Researcher: The target is a DUF4936 domain-containing protein from Burkholderiales: MIDLYIYYQVREEHAPVLQGLVTGMQARLSQEHGVPGQLKRRPGSKDGMLTWMEVYPATPDGFQFALDSAVLDAGLPAWTAGPRHTEIFMDLPPCA

The starting antibody Fv, numbered sequentially along each chain, is: VH: QITLKESGPTLVKPTQTLTLTCTFSGFSLSASGIEVSWIRQPPGKALEWLASIEGDDYKRNNPSLKSRLTVTKDTSKNQVVLTMTNMDPVDTATYYCARFTLGSDLVIGMDVWGQGTLVTVSS VL: DIQMTQSPSSLSTSVGDRVTITCRASQGIKNNLAWYQQKPGKAPKLLIYAASNLQSGVASRFSGSGSGTDFTFTISSLQPEDVATYFCQQLLALPFTFGQGTKLEIK

Modelled complex:
Amino acid sequence: MIDLYIYYQVREEHAPVLQGLVTGMQARLSQEHGVPGQLKRRPGSKDGMLTWMEVYPATPDGFQFALDSAVLDAGLPAWTAGPRHTEIFMDLPPCA
Amino acid sequence: QITLKESGPTLVKPTQTLTLTCTFSGFSLSASGIEVSWIRQPPGKALEWLASIEGDDYKRNNPSLKSRLTVTKDTSKNQVVLTMTNMDPVDTATYYCARFTLGSDLVIGMDVWGQGTLVTVSS
Amino acid sequence: DIQMTQSPSSLSTSVGDRVTITCRASQGIKNNLAWYQQKPGKAPKLLIYAASNLQSGVASRFSGSGSGTDFTFTISSLQPEDVATYFCQQLLALPFTFGQGTKLEIK
């Protein structure tokens, strides 16, 4: 199981519209794939830009493909400022 | 009162570059949630959205035309400029500029339009 | 690209009649839909935004409803000055596509 962390830049004036789109997309993905997404932001802003992060814990195989499709269906590219950056993590093994 | 007006050549030969200027008044391109968009309408056909730009140079482009379009601005003159390369007879259309507006948590759209300028592309 | 399909393509009706025009998106667009009026030789005019909100200065006989993929534009009582072509536009995803239009005439 891998955790996905996706971050990107958001213009402050687009943030209210984009938040509705991302949270709606995450609700649909949670219902369809059982992955409860989170949406976070970096504190503060710089030059009218925010940094947001989507978090998807314990994703099953194929989820990243489903997420990529959902991103396009939700129209996110029209409202983000630049590319989505994906970081992949997994749990550390238990101590022996 | 908010107005926009398109200016530029009305006749262009195939392969030439079209440059259109939108001059607007009654609003600032630097205001939050405000952009200027370009839209065209071939005679008797549907409207086609081309591009938009806002005061800090954030831009949106129609993906199918991205290699041919450039949008720039001069906020001190209240002007936005559309450049479209390699013109073809199928690009014959009325070209509009319009103000694109966002509300607090919703999209409003093209709420004020220029009168449009017909651009004919023929040899 | 999100395709916007309007129905009907043209409509002829009488002054005072209720007019209904529909717009269907090829995928869900939530409420990201605007309706425009375009009279011959004129630029479009925004009538309805976010599917159901009446633009300032627009007569109250105009209204919109719907969300997702199916949207309806209504003129409650047709007036002579309402002869025009009406367009929907989706504002969710690039390119921000328009419907093909509905030409409204009076019998």

Modeller: All structures and effects on binding here are computed from a model's assessment of the interface, not measured.

Researcher: What does heavy-chain E54L do in CDR-H2?

Modeller: It is predicted to boost binding and becomes the running best. Glu54 forms a salt bridge with target Arg11 but sits near the like charge of target Glu13. Leucine still rests against Arg11, and removing the repulsion plausibly outweighs losing the bridge. The gain comes even though heavy-chain Tyr58 and Arg60 lose contact with target His14, and Tyr58 loses its hydrogen bond to the target's Ala78 backbone.

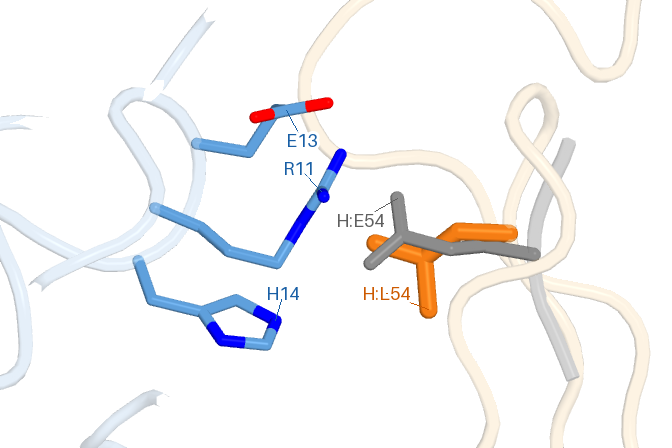
Heavy-chain E54L, with the old side chain gray, the new one orange, and target Arg11, Glu13 and His14 blue. Here and below, any dashes link polar atoms that lie close in one sampled model; some don't hold up in repeat predictions, and the text doesn't count them.

Researcher: What about heavy-chain L54V/R60S with light-chain K30F/L94Y?

Modeller: That design is a poorer predicted binder. Heavy-chain Val54 and Ser60 give up the contacts with target Arg11 and the Ala78 backbone, and the pose changes. Light-chain Phe30 meets target Tyr7 and Arg42 in place of a hydrogen bond to Gly20, while light-chain Tyr94 trades target Ala78 for Ala81 and Gly82. No single mutation can be blamed.

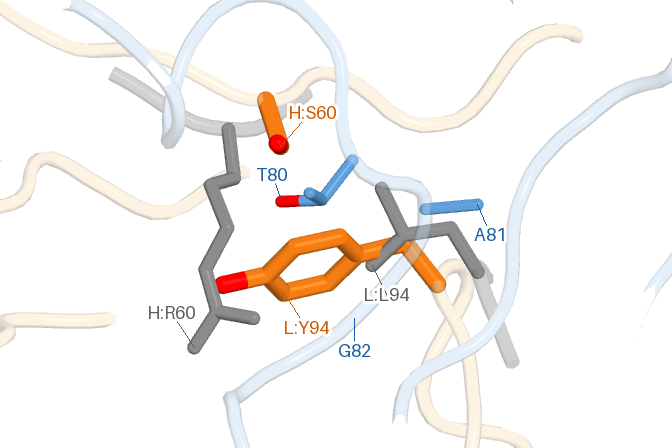
Light-chain L94Y and heavy-chain R60S near target Thr80, Ala81 and Gly82, with the old binder laid onto the new pose.

Researcher: And light-chain L92N, in CDR-L3?

Modeller: The modelled interaction gets weaker. Leu92 nestles against target Leu21, Ala74 and Gly75. Asparagine keeps the backbone hydrogen bond to target Trp79 and adds one to the Ala74 backbone, but that apparently cannot replace the nonpolar packing.

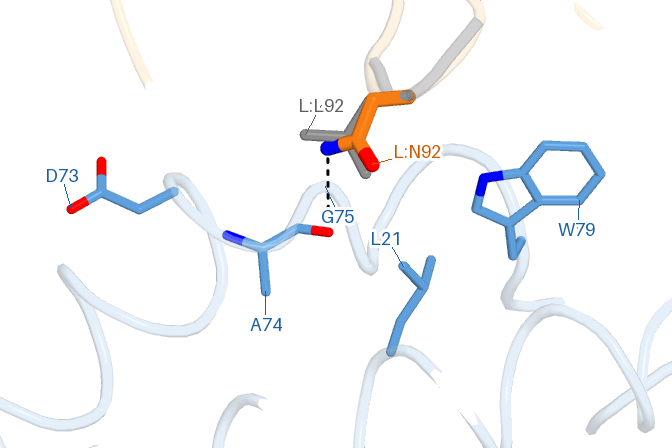
Light-chain L92N among target Leu21, Ala74, Gly75 and Trp79.

Researcher: How does heavy-chain D56Y fare in CDR-H2?

Modeller: It is predicted to be neutral, so Asp56 stays. A salt bridge with target Arg11 gives way to tyrosine lying against target Asp47, seemingly an even trade.

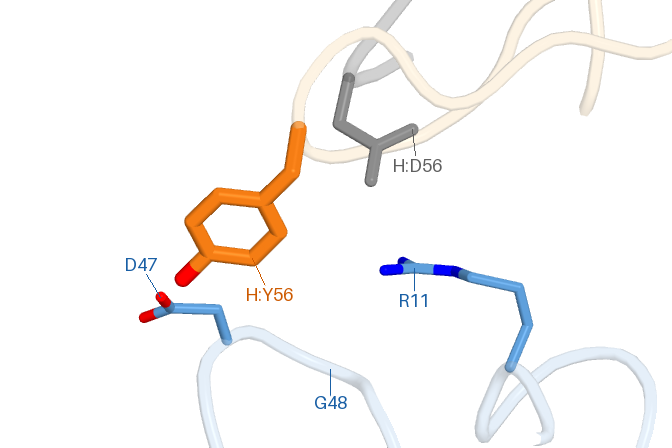
Heavy-chain D56Y with target Arg11, Asp47 and Gly48.

Researcher: What happens with light-chain F96D, in CDR-L3?

Modeller: It is predicted to bind far more weakly. Phe96 touches target Ala78, whereas the aspartate variant cannot be placed reliably on the target. Losing the ring and putting a charge beside a nonpolar surface may both be costly.

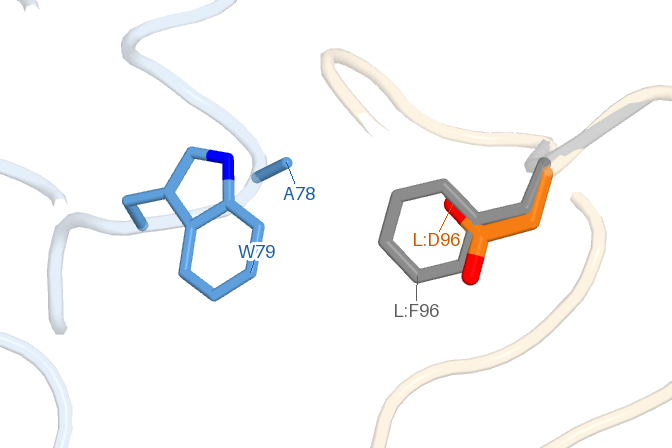
Light-chain F96D laid onto the earlier pose, beside target Ala78 and Trp79.

Researcher: And light-chain N32F, in CDR-L1?

Modeller: This is a better predicted binder and the new running best. Asn32 only grazes target Leu21, while phenylalanine reaches Val17, Leu21 and Trp79, probably covering a hydrophobic patch that the small amide leaves open. Light-chain Lys30 also settles against target Leu21.

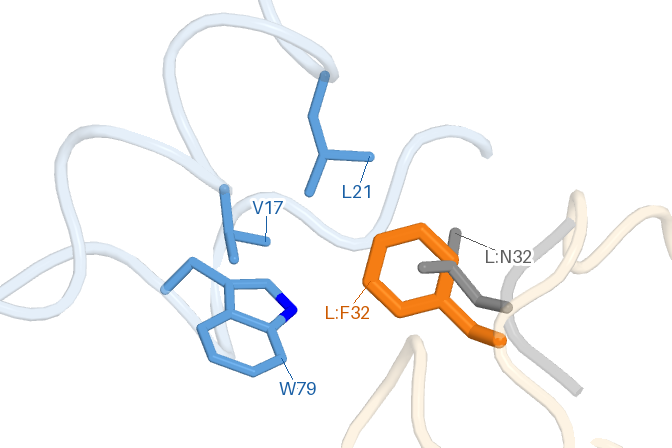
Light-chain N32F with target Val17, Leu21 and Trp79.

Researcher: What does light-chain A51V do in CDR-L2?

Modeller: Predicted binding is essentially unchanged, and Ala51 stays. Neither side chain makes lasting contact with the target, so the extra bulk seems to have nothing to engage.

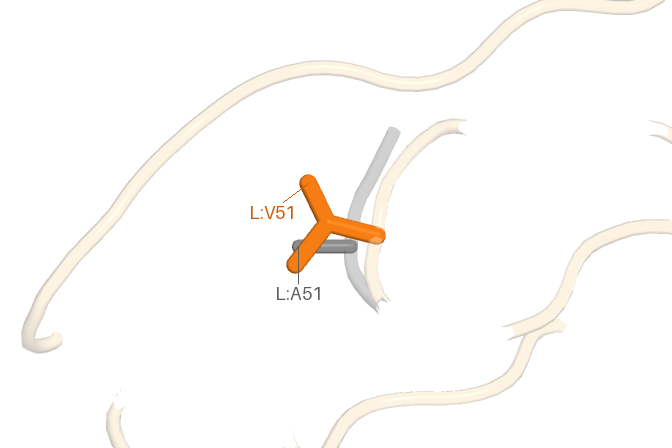
Light-chain A51V, with no target residue close enough to draw.

Researcher: How about light-chain F96K?

Modeller: It is predicted to be strongly deleterious. The ring that meets target Ala78 is gone, and no dependable pose emerges. Since both charges fare badly, the position likely needs a nonpolar side chain, perhaps partly to support the pairing of the antibody chains.

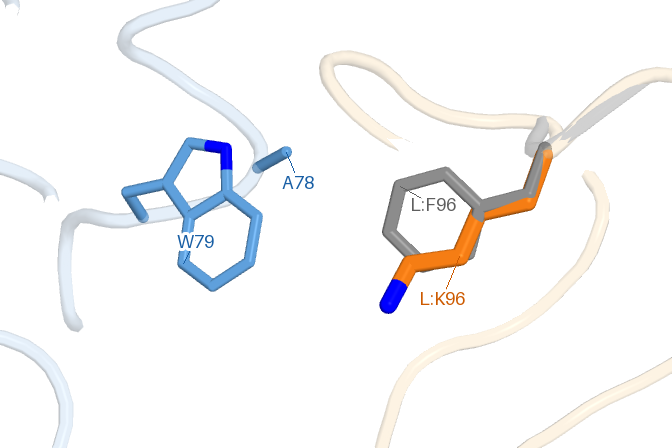
Light-chain F96K laid onto the earlier pose, beside target Ala78 and Trp79.

Researcher: And heavy-chain L54M?

Modeller: The modelled interaction holds steady, so Leu54 remains. In the running best, leucine lies against target Arg11 and Glu13, while methionine contacts Arg11 and His14. Either uncharged side chain seems able to cover this spot.

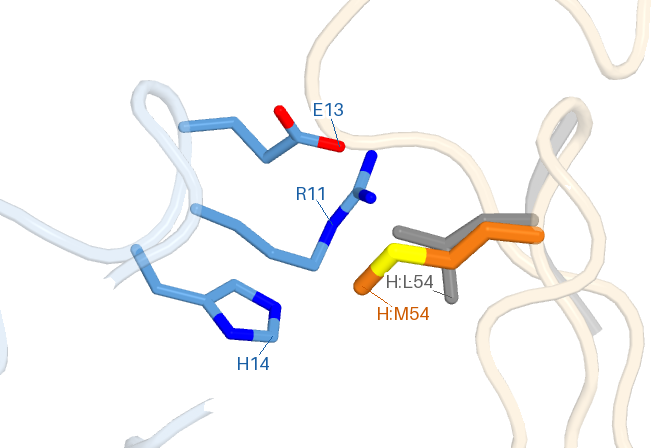
Heavy-chain L54M with target Arg11, Glu13 and His14.

Researcher: What comes of heavy-chain D56E/F100K with light-chain F32Y/L92F?

Modeller: The combination is predicted to diminish binding sharply, and its placement is uncertain. It alters the salt bridge partner of target Arg11, puts a charge into CDR-H3 near target Trp79, and enlarges light-chain residues fitted against target Leu21. Disturbing that hydrophobic patch is a plausible cause, but the effects cannot be separated.

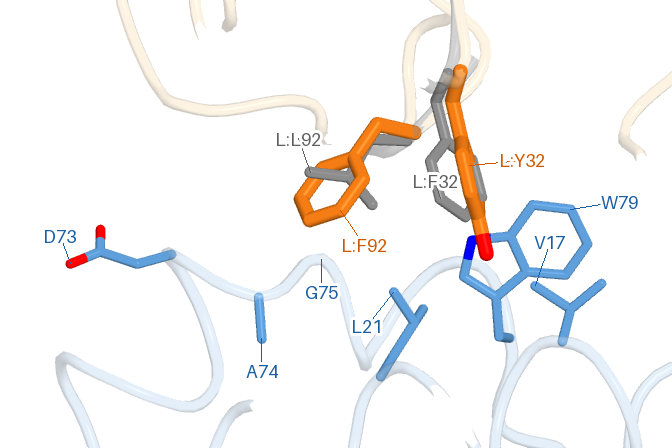
Light-chain F32Y/L92F laid onto the earlier pose, near target Val17, Leu21, Ala74 and Trp79.

Researcher: What about heavy-chain A31K/L54M/S104D/L106E?

Modeller: Together they are predicted to be neutral, and none is kept. Heavy-chain Lys31 has no stable contact, Met54 again exchanges target Glu13 for His14, and the new CDR-H3 acids only brush target Pro16 and Val17, as their predecessors do. Heavy-chain Ser32 gains a hydrogen bond to target Glu13 while heavy-chain Glu35 loses one to target His14, changes that may cancel.

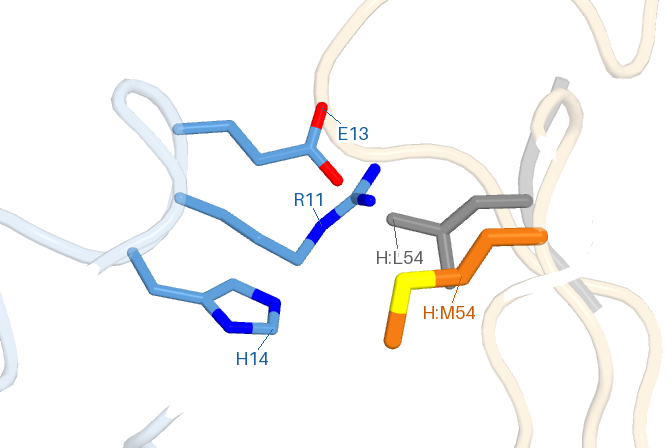
Heavy-chain L54M within this combination, beside target Arg11, Glu13 and His14.

Researcher: How does light-chain F32I fare?

Modeller: It is predicted to bind more weakly, so Phe32 stays. Isoleucine merely skims target Leu21, where the ring spans Val17, Leu21 and Trp79. Hydrophobicity alone appears insufficient without the ring's reach and broad face.

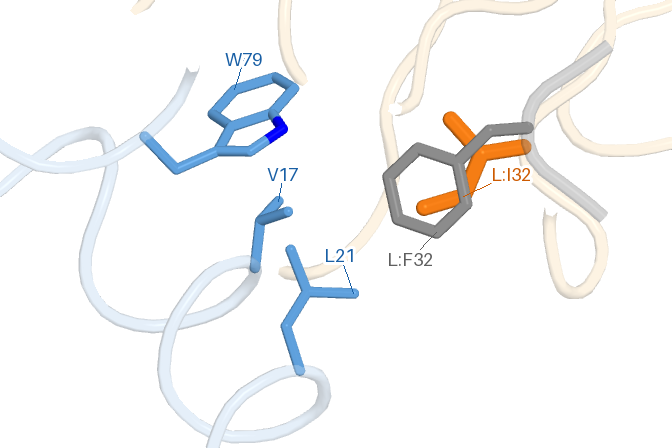
Light-chain F32I with target Val17, Leu21 and Trp79.

Researcher: And heavy-chain G33K/T101G/L106T/M110F?

Modeller: The modelled interaction gets stronger, making this the running best. The mutated residues' own contacts do not explain it. In CDR-H1, Lys33 hardly meets target Glu13, to which the glycine backbone forms a hydrogen bond. In CDR-H3, position 106 still only grazes target Val17, and positions 101 and 110 stay without firm contact.

Elsewhere, heavy-chain Phe100 closes onto target Trp79 and heavy-chain Asp105 onto target Pro16, while light-chain Phe96 leaves target Ala78. CDR-H3 may be settling differently, though no one mutation can take the credit.

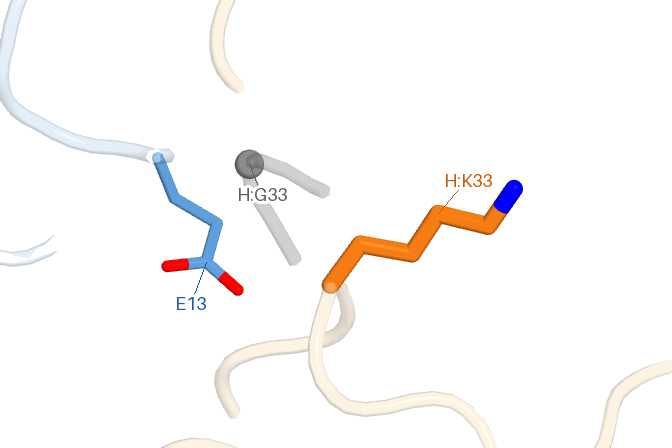
Heavy-chain G33K near target Glu13, with the old binder laid onto the new pose.

Researcher: What does light-chain L94I do in CDR-L3?

Modeller: It is about as good a predicted binder, and Leu94 is retained. Both isomers sit against target Ala78, which suggests this contact tolerates either branching pattern.

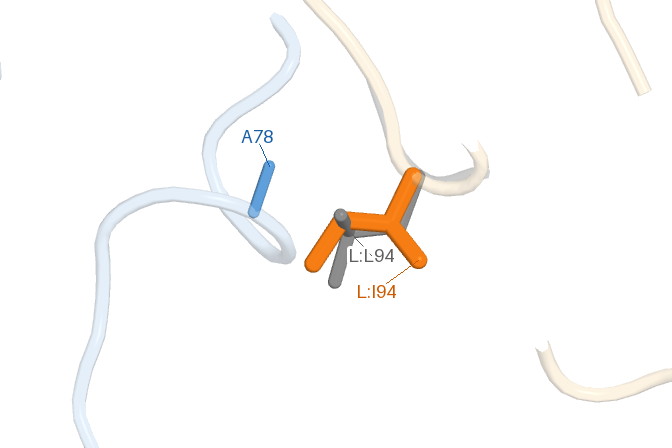
Light-chain L94I beside target Ala78.

Researcher: And heavy-chain D56H?

Modeller: That is a far poorer predicted binder, with no trustworthy pose. The contacts offer no explanation: Asp56 no longer engages the target consistently in the running best. Tyrosine is tolerated here in an earlier background, so a general need for a small or acidic residue does not follow.

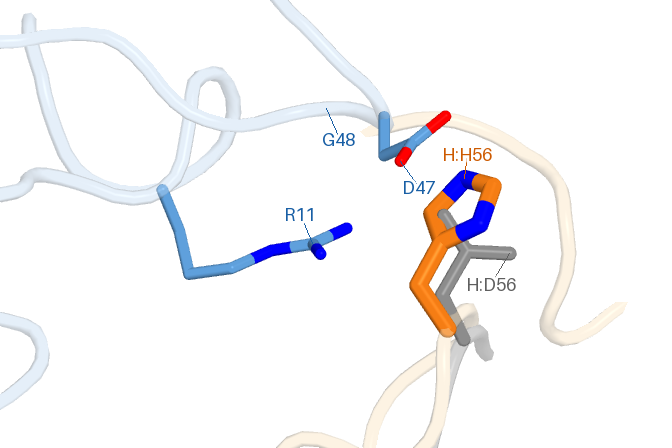
Heavy-chain D56H laid onto the earlier pose, near target Arg11, Asp47 and Gly48.

Researcher: What happens with heavy-chain S32R/E35D/L54F/Y58F?

Modeller: The modelled interaction gets much weaker. In CDR-H1, Arg32 loses serine's faint contact with target Arg11 and Glu13, and the shorter Asp35 loses the hydrogen bond to target His14. In CDR-H2, Phe54 keeps only target His14. Phe58 touches target His14, Thr80 and Ala81, but leaves Arg11 and loses tyrosine's hydrogen bond to the Thr80 backbone.

Heavy-chain Asp105 also lets go of target Pro16. A new hydrogen bond from heavy-chain Arg60 to the target's Pro77 backbone and the return of light-chain Phe96 to target Ala78 apparently cannot compensate. Each mutation's share is unknown.

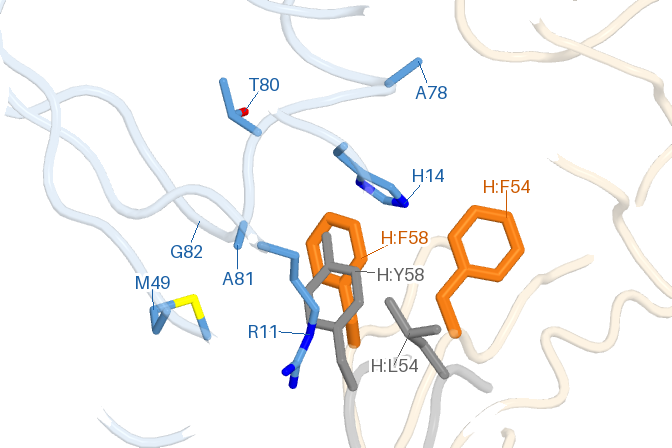
Heavy-chain L54F/Y58F near target Arg11, His14, Thr80 and Ala81.

Researcher: Which design is best overall?

Modeller: The one carrying heavy-chain G33K/E54L/T101G/L106T/M110F and light-chain N32F. It is predicted to bind far more tightly than the start, with a confidently modelled interface: VH: QITLKESGPTLVKPTQTLTLTCTFSGFSLSASKIEVSWIRQPPGKALEWLASILGDDYKRNNPSLKSRLTVTKDTSKNQVVLTMTNMDPVDTATYYCARFGLGSDTVIGFDVWGQGTLVTVSS VL: DIQMTQSPSSLSTSVGDRVTITCRASQGIKNFLAWYQQKPGKAPKLLIYAASNLQSGVASRFSGSGSGTDFTFTISSLQPEDVATYFCQQLLALPFTFGQGTKLEIK

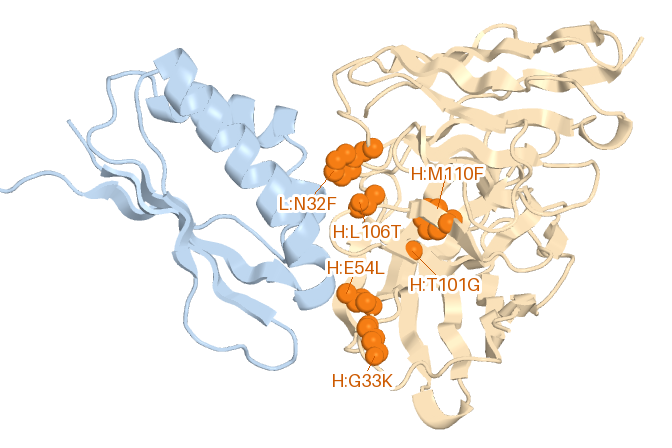
The final complex, with the target pale blue, the binder pale orange and side chains that differ from the start as orange spheres.

Researcher: What does this target want from a binder?

Modeller: The predictions favor nonpolar cover over target Val17, Leu21 and Trp79. That means phenylalanine at light-chain 32 and leucine at light-chain 92, joined in the model by heavy-chain Phe100, Leu102 and Val107. Leucine or isoleucine at light-chain 94 suits target Ala78.

Beside target Arg11, Glu13 and His14, they favor uncharged leucine or methionine at heavy-chain 54. The best design also has hydrogen bonds from heavy-chain Glu35 to target His14, and from heavy-chain Tyr58 and Arg60 to the target backbone at Thr80 and Ala78, though none of these binder residues is mutated alone.

The predictions argue against either charge at light-chain 96, asparagine at light-chain 92, asparagine or isoleucine at light-chain 32 and, in the final background, histidine at heavy-chain 56.